The target is a MoaB/Mog domain-containing protein from Thermoproteota.

Target sequence: MARWGLVVTSDRVKADPSLDRITPALRRMLAENGHELAYAAVAGNDPVEILYRLAEALYKGAEVVLVTGGTGPSPRDVSADLAARLCDRVLPGVGEEFRRRSLEQGVANAVLSRAMACSFRDRLIVVSPGNPDAAKLMAELLLGVVDHALHQLRGHRHGER

Starting nanobody, numbered sequentially along its chain: EVQLLESGGGEVQPGGSLRLSCAASGFTVSENMVSWYRQAPGKQREWVSVILPLGITMYAESVKGRFTISRDNAKNTLYLQMSSLRAEDTAVYYCVRYAFSEGPDPFKPNAYWGQGTLVTVKP

A model of the two together, with the target as the first chain:
């Protein structure tokens, strides 16, 4: 069962932590599924701050890091770009399935979302839109595959070397 | 207690190369997020590159492919190898260290800055 990190990207939540609806919802969802939210932090929409918190999560042993926010087309939406620059391999099916499910739920703007996932060494980095419903949807999607994915990342490293 | 001492700046012709060094004390470079920033006269401070404890490196688009960040853990020193230098690379270059904290830190800046080293690329 996986240790998760969460980086909530939001200038508003950074200024007022009581606005964070994502962290408590994710903690409950992970606990109900035998997983752990081992790291949680809020970053402003600054690329260095987002990278700092993402790196801190990885340093503290998170196996899956979910970064929420920064998936739109705006110049301020940098999270997917930062994640992509760290990736060993992009897992396009995760972003595709996220958008497909979002459209089925009536979220027409999902076609503009740059939500994505990738491997980083034996870890997963995942980026979702910043609203609580989107973060929940991405986490639900990942819960269905994360144990298998992490096993493959570790098994390939052990079995080949 | 924490100290960051940049060196290696100087004048260079366009297309030239320089290597900047940042000798660190008071912390272990390999256990910290350490980066290079630059500031041209009259302009805002600009992030250049970063190296993370896990060995991840990242670069600003303006320098990608021309600059390489690295570290020597035995000497506790950070480097920036700059090549294909252009006039717009003229700036004071700073070494910056970020300390990781326990738990969420909503507001403490944990960044320590060096004094900078000037790089001048002739027109």
């Amino acid at each position: 069962m996986a240790r998760w990190g969460l980086v909530v990207t939001s200038d508003r939540v950074k200024a007022d932590p009581s606005l964070d609806r994502i962290t408590p919802a994710l903690r409950r969802m992970l606990a109900e599924n035998g997983h752990e939210l081992a790291y949680a932090a809020v970053a402003g929409n600054d690329p260095v701050e987002i990278l700092y918190r993402l790196a801190e999560a990885l340093y503290k042993g998170a196996e899956v890091v979910l970064v929420t926010g920064g998936t739109g087309p705006s110049p301020r939406d940098v999270s997917a770009d930062l994640a992509a620059r760290l990736c060993d391999r992009v897992l396009p099916g995760v972003g595709e399935e996220f958008r497909r499910r979002s459209l089925e739920q009536g979220v027409a703007n999902a076609v503009l979302s740059r939500a994505m996932a990738c491997s980083f060494r034996d870890r997963l980095i995942v980026v979702s839109p910043g609203n609580p419903d989107a973060a929940k949807l991405m986490a639900e999607l990942l819960l269905g595959v994360v144990d298998h994915a992490l096993h493959q990342l570790r098994g390939h490293r052990h079995g080949e070397r | 207690e924490v100290q960051l001492l940049e060196s290696g700046g100087g004048e260079v012709q366009p297309g030239g190369s320089l290597r900047l060094s940042c000798a660190a004390s008071g912390f272990t470079v390999s256990e910290n997020m350490v980066s290079w920033y630059r500031q041209a006269p009259g302009k805002q401070r600009e992030w250049v590159s970063v190296i993370l404890p896990l060995g991840i490196t990242m670069y600003a688009e303006s320098v990608k492919g021309r600059f390489t960040i690295s570290r020597d853990n035995a000497k506790n020193t950070l480097y920036l190898q700059m090549s294909s230098l252009r006039a717009e690379d003229t700036a004071v270059y700073y070494c910056v260290r970020y300390a990781f904290s326990e738990g969420p830190d909503p507001f403490k800046p944990n960044a320590y800055w060096g004094q900078g080293t000037l790089v001048t690329v002739k027109p």

Every structure and every statement about binding below comes from a prediction, and none from a measurement.

How does a nanobody with Tyr98→Leu and Ser101→Arg, both in CDR3, compare with the starting baseline?

Result: The mutant ranks lower and is set aside. In the baseline, Tyr98 rests against target Val48 and Tyr52, while Ser101 hydrogen-bonds to target Glu56 and Lys60. Leucine offers less surface than a ring, and arginine may crowd the serine's site, but the mutant cannot be placed reliably, so neither explanation can be checked.

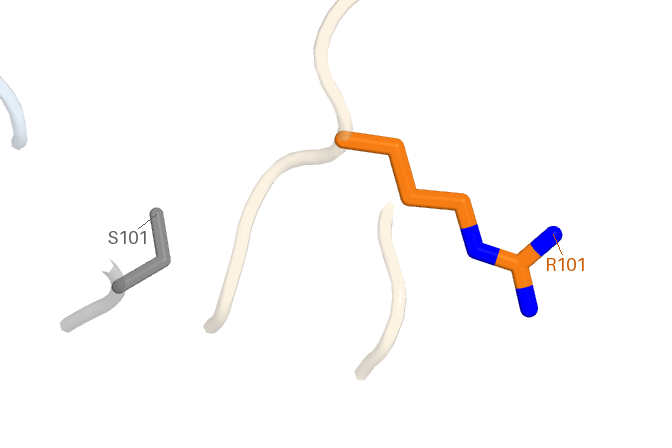
Ser101→Arg, with the old binder overlaid on the new pose, the old side chain gray and the new one orange; target residues, blue in close-ups, are too distant to appear here. The close-ups each come from a single predicted structure, whose polar contacts are dashed; only those that persist from model to model count as bonds in the text.

What happens with Leu52→Trp in CDR2 and Ser101→Val in CDR3?

Result: Predicted binding is weaker, and the baseline stays. Binder Leu52 only grazes target Ala55, yet there may be too little room for tryptophan. Valine lacks the hydroxyl that Ser101 offers target Glu56. The modelled pose is uncertain, and either mutation could be responsible.

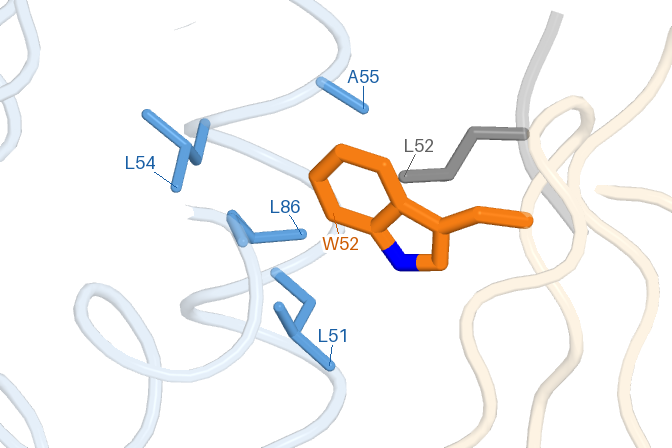
Leu52→Trp beside target Leu51, Leu54, Ala55 and Leu86.

How does the calculation treat Ile56→Leu in CDR2 combined with Phe100→His in CDR3?

Result: It disfavors the pair, which is dropped. Binder Ile56 lies against target Leu86 and Phe120, and binder Phe100 spans target Tyr52, Ala55, Glu56 and Tyr59. A smaller, more polar histidine may cover that patch less well, and leucine branches differently from isoleucine. No dependable structure emerges to show which matters.

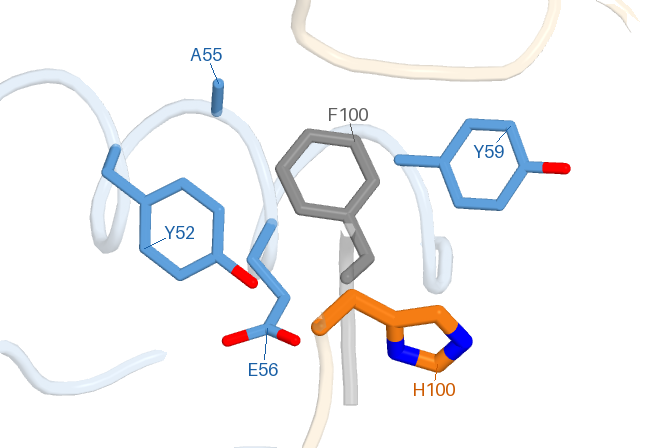
Phe100→His with target Tyr52, Ala55, Glu56 and Tyr59.

Where does a mutant with Gly55→Ala and Tyr59→Phe, both in CDR2, rank?

Result: It ranks about level with the baseline, which is retained. Binder position 55 has no persistent target contact with either residue, and binder position 59 loses a backbone hydrogen bond to target Arg85. As the pose shifts, binder Glu31 meets target Tyr59 and binder Leu52 meets target Leu51, while Ser101 loses a hydrogen bond to target Glu56. These gains and losses may cancel.

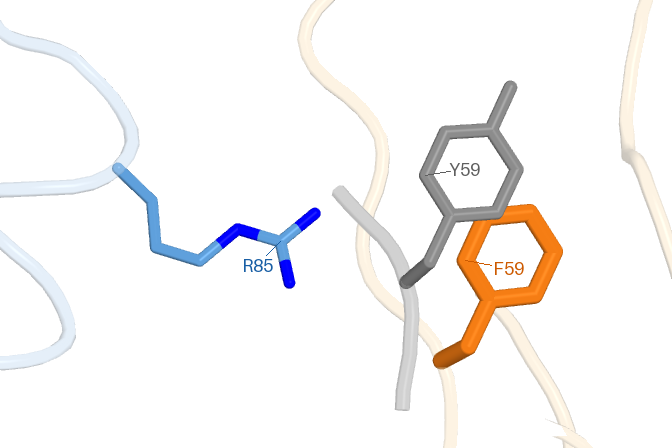
Tyr59→Phe near target Arg85.

What does Leu52→Ile in CDR2 do by itself?

Result: Predicted binding is essentially unchanged, so leucine stays. Isoleucine sits more snugly against target Ala55. The nanobody also moves, gaining a salt bridge from its Asp105 to target Lys14 but losing a hydrogen bond from its Ser101 to target Glu56. New contacts need not bring a net gain.

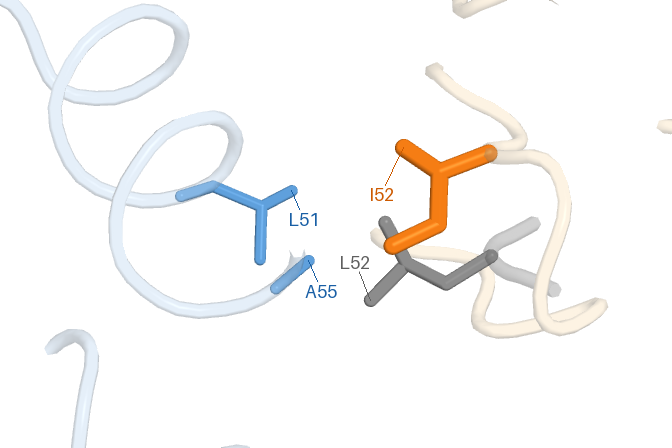
Leu52→Ile next to target Leu51 and Ala55.

How does Leu54→Asn in CDR2 fare?

Result: The mutant ranks higher and becomes the baseline. Binder Leu54 lay against target Phe120, with a backbone hydrogen bond to target Arg121, whereas asparagine makes no lasting contact. The pose shifts, and Ser101 loses a hydrogen bond to target Glu56. A polar residue generally suits an exposed position, but these contact losses do not explain the gain.

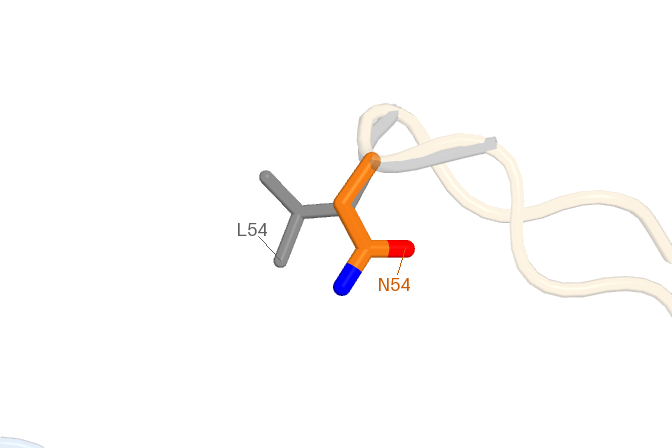
Leu54→Asn, with the old binder overlaid on the new pose and no target residue near enough to draw.

What follows from Pro106→Tyr together with Pro109→Trp in CDR3?

Result: Predicted binding is far weaker, and both prolines stay. Binder Pro106 forms a backbone-to-backbone hydrogen bond with Val42 in a target strand, and Pro109 nestles against Glu49 and Tyr52 on a target helix. The mutant has no trustworthy pose. Exchanging rigid prolines for bulky aromatics may disturb the loop's shape, though their separate effects are unknown.

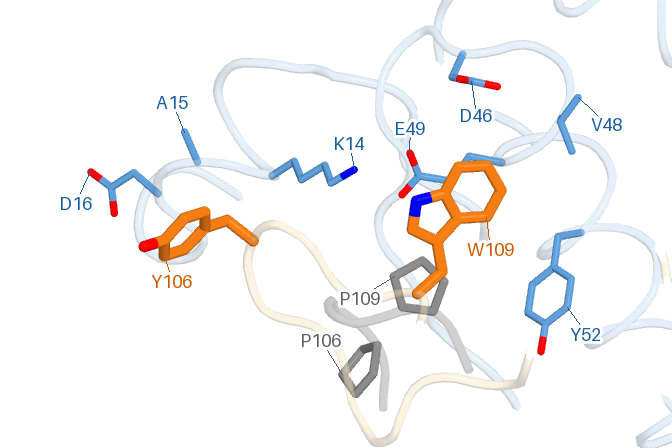
Pro106→Tyr and Pro109→Trp among target residues including Lys14, Asp46, Val48, Glu49 and Tyr52.

What is the effect of Gly103→Lys with Phe107→Tyr, also in CDR3?

Result: This mutant ranks far higher, and both mutations join Asn54 in the baseline. Binder position 103 makes no sustained target contact before or after, and Tyr107 lies against target Pro17 and Val42 just as phenylalanine did. The contacts therefore leave the gain unexplained. Replacing glycine may steady the loop, or the hydroxyl may suit a partly exposed site, but neither mutation can be credited alone.

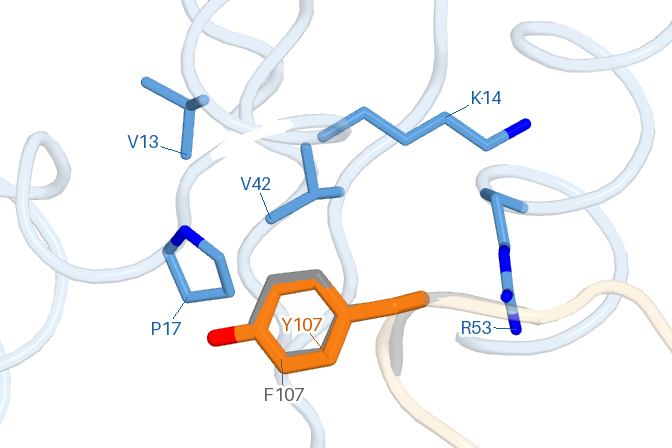
Phe107→Tyr with target Val13, Lys14, Pro17, Val42 and Arg53.

How does this baseline respond to Lys108→Gly in CDR3?

Result: The mutation is computed to be strongly unfavorable and is not kept. Lys108 only brushes target Arg53, and glycine gains a backbone hydrogen bond there, while binder Pro106 reaches target Ala41. However, binder Pro109 comes away from target Glu49 and Tyr52, and Ser101 loses its backbone hydrogen bond to target Glu56. A flexible glycine plausibly unsettles the loop well beyond its own position.

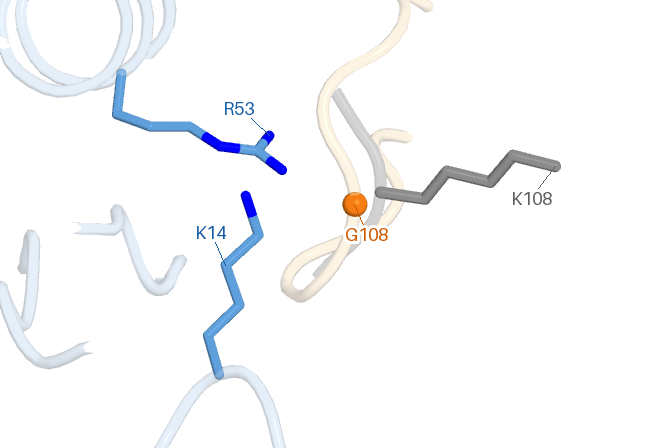
Lys108→Gly near target Lys14 and Arg53.

Where does Asn54→Leu in CDR2, paired with Tyr98→Trp in CDR3, place the design?

Result: The pair is favored by the calculation and forms the new baseline. The restored leucine lies against target Phe120 and Arg121. Trp98 keeps tyrosine's contacts with target Val48 and Tyr52 and extends to Glu49, while binder Val50 now meets target Leu51. The larger ring may cover the helix better. Leucine's earlier ranking below asparagine points toward tryptophan as the cause, but this mutant does not isolate it.

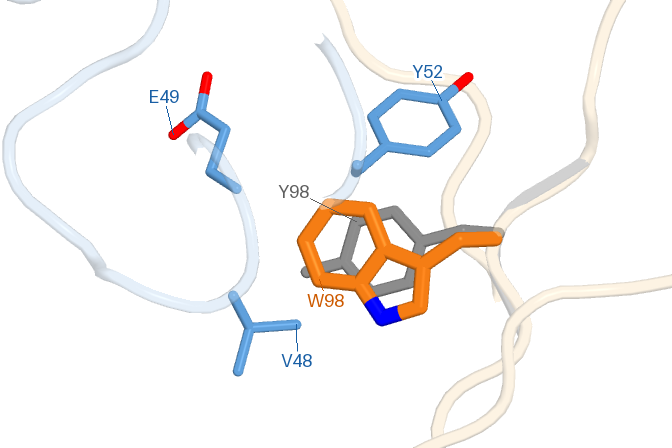
Tyr98→Trp beside target Val48, Glu49 and Tyr52.

What happens when CDR3 takes both Ser101→Pro and Lys108→Pro?

Result: The mutant ranks far lower, leaving the baseline in place. Binder position 101 trades its backbone hydrogen bond to target Glu56 for one to target Lys60, and position 108 goes from light contact with target Arg53 to a backbone hydrogen bond. Proline has no amide hydrogen to donate and restricts the backbone, so either substitution could strain the loop despite the new bonds.

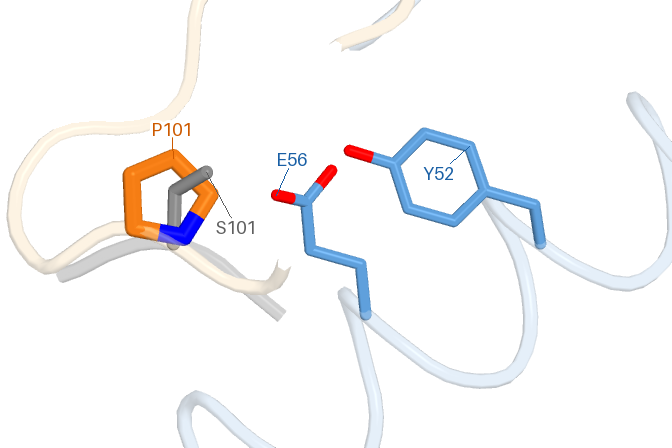
Ser101→Pro with target Tyr52 and Glu56.

How does the single CDR3 mutation Ala99→Gly rank?

Result: It ranks about the same, and alanine is retained. The backbone hydrogen bond to target Tyr52 survives, as it needs no side chain, although the one between binder Ser101 and target Glu56 disappears. The methyl group seems dispensable, and losing that Glu56 bond is apparently not enough by itself to lower the ranking.

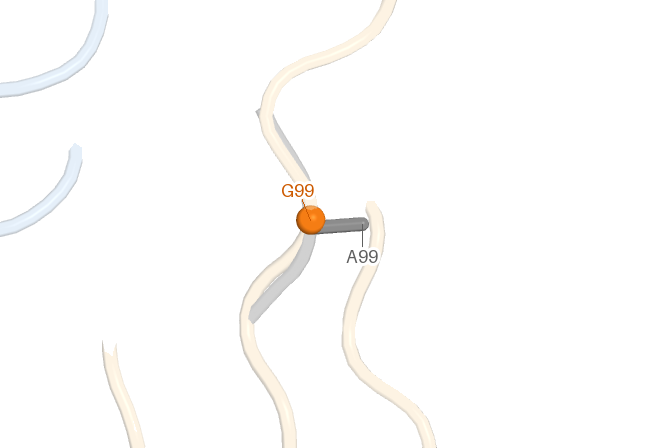
Ala99→Gly, with no target residue close enough to show.

What comes of Leu54→Asn in CDR2 plus Lys108→Glu in CDR3?

Result: The pair is computed to be roughly neutral and is not adopted. Asn54 only skims target Phe120, where leucine engaged both Phe120 and Arg121. Glu108, like lysine, makes marginal contact with target Arg53. Unless the mutations offset each other, charge at binder position 108 matters little, which fits a backbone explanation for the glycine result.

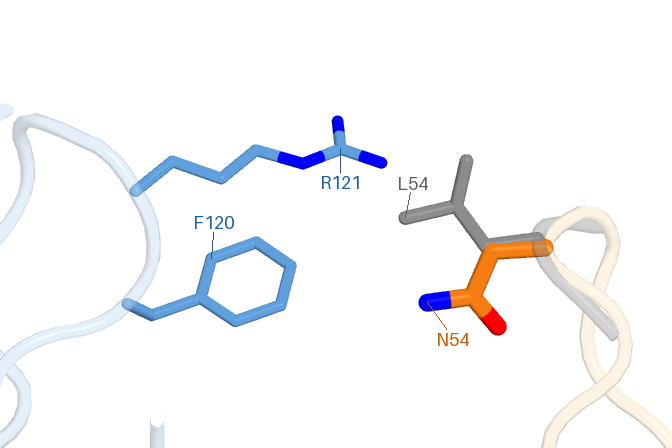
Leu54→Asn next to target Phe120 and Arg121.

What does Leu52→Phe in CDR2 do to predicted binding?

Result: Predicted binding holds about steady, and the baseline is unchanged. Leucine contacts target Leu51, and the ring also reaches target Ala55 and Leu86. Binder Met58 gains contact with target Leu86, but binder Val50 leaves target Leu51 and binder Thr57 loses its backbone hydrogen bond to target Arg85. The extra bulk seems to redistribute contacts without improving the fit.

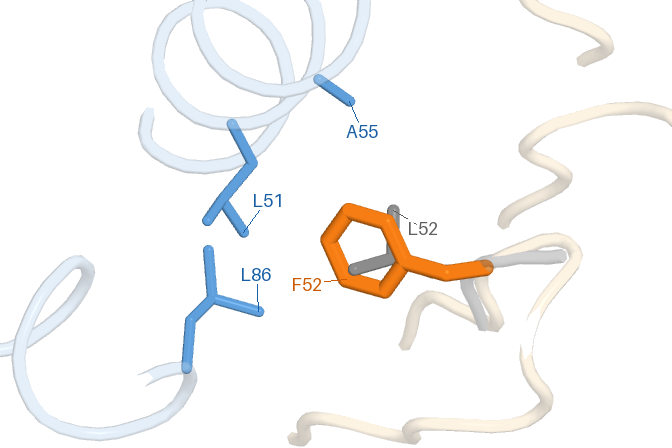
Leu52→Phe among target Leu51, Ala55 and Leu86.

How does Leu54→Ile in CDR2 compare with the baseline?

Result: The two rank about equally, so leucine remains. Isoleucine stays against target Phe120 but no longer leans on target Arg121, which suggests that the arginine contact contributes little.

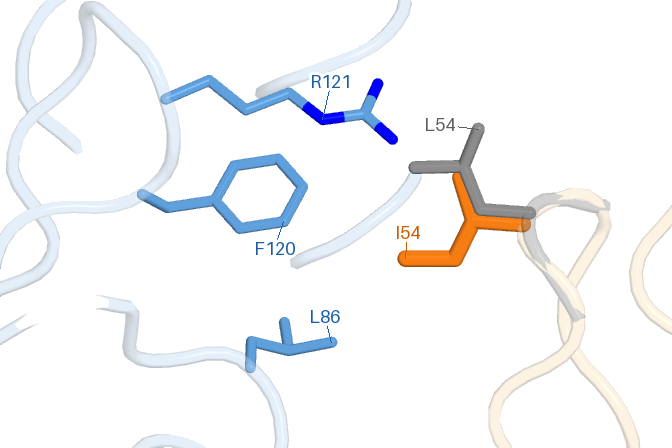
Leu54→Ile with target Leu86, Phe120 and Arg121.

What if Leu54→Asn in CDR2 accompanies Ser101→Pro in CDR3?

Result: The calculation strongly disfavors this mutant, and it is dropped. In the baseline, binder Leu54 contacts target Phe120 and Arg121, and Ser101 has a backbone hydrogen bond to target Glu56. The mutant's placement is too uncertain to compare. Because Asn54 is tolerated in other mutants and both Pro101 mutants rank far lower, proline is the likelier cause.

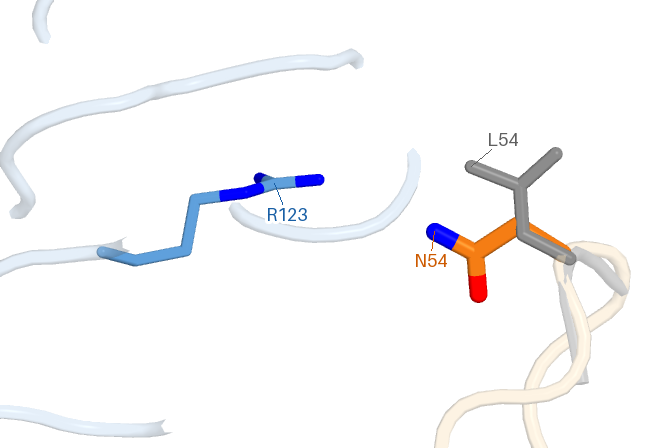
Leu54→Asn near target Arg123, with the old binder overlaid on the new pose.

How do Ala99→Gly and Tyr107→Leu fare together in CDR3?

Result: The ranking hardly moves, and neither is carried forward. Gly99 preserves the backbone hydrogen bond to target Tyr52, and Leu107 takes over tyrosine's contacts with target Pro17 and Val42. Since Gly99 alone is about neutral, an aliphatic side chain appears sufficient at binder position 107. That casts doubt on the hydroxyl as the source of the earlier gain.

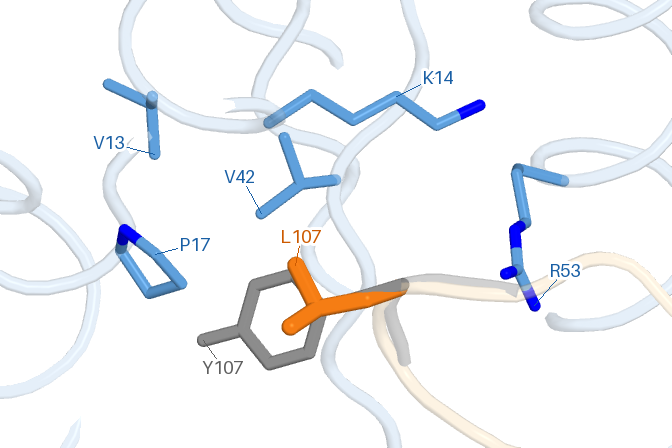
Tyr107→Leu beside target Val13, Lys14, Pro17, Val42 and Arg53.

What is the outcome of Leu52→Ile in CDR2 with Ser101→Arg in CDR3?

Result: Predicted binding is weaker, so the baseline stands. Ile52 keeps leucine's contact with target Leu51, and binder Met58 gains one with target Leu82. Arg101 merely brushes target Glu56 and Lys60, without serine's backbone hydrogen bond to Glu56. Ile52 was neutral in an earlier baseline, so suspicion falls on arginine, which may fit poorly despite the nearby acid.

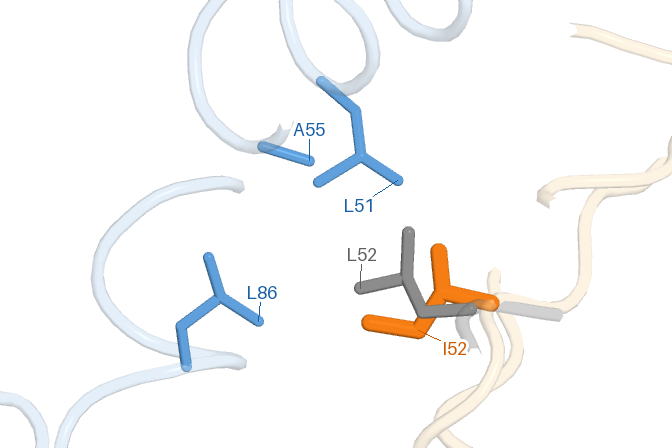
Leu52→Ile with target Leu51, Ala55 and Leu86.

The best design in the series ranks far higher than the start and has a confidently predicted interface. It carries Tyr98→Trp, Gly103→Lys and Phe107→Tyr, with position 54 back at leucine.

Final sequence: EVQLLESGGGEVQPGGSLRLSCAASGFTVSENMVSWYRQAPGKQREWVSVILPLGITMYAESVKGRFTISRDNAKNTLYLQMSSLRAEDTAVYYCVRWAFSEKPDPYKPNAYWGQGTLVTVKP

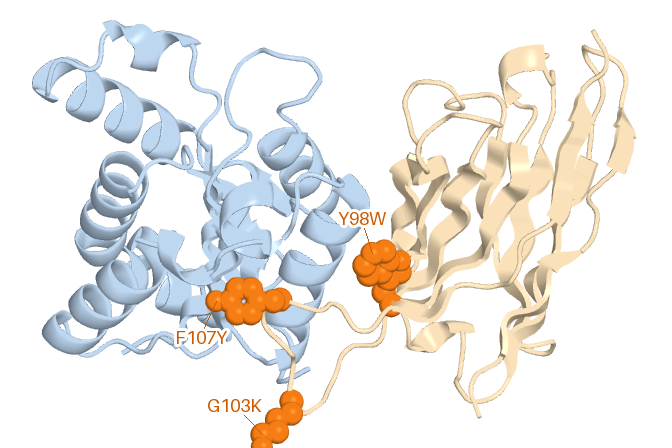
The whole final complex, with the target pale blue, the binder pale orange and side chains that differ from the start as orange spheres.

The predictions favor a binder that covers the target helix from Pro47 to Lys60 with aromatic and hydrophobic side chains. Binder Trp98 lies over target Val48, Glu49 and Tyr52, and binder Phe100 continues along Tyr52, Ala55, Glu56 and Tyr59. The binder's Met33, Tyr37, Trp47, Val50, Leu52 and Met58 complete the cover around target Val48 and Leu51, while its Ile56 meets target Leu86.

They also appear to favor a CDR3 that holds its shape for backbone hydrogen bonding to target Val42, Tyr52, Arg53 and Lys60. On the binder, that means keeping serine at 101 and prolines at 106 and 109, with lysine at 103 and tyrosine or leucine at 107. There is more latitude at binder position 52 (leucine, isoleucine or phenylalanine), 54 (leucine, isoleucine or asparagine) and 99 (alanine or glycine).

The clearest thing to avoid in the binder is glycine at 108. Mutants with arginine, valine or proline at 101 also rank lower, as do those with tryptophan at 52, leucine at 56 or 98, histidine at 100, proline at 108, or aromatics at 106 and 109, although all of those warnings rest on paired mutations.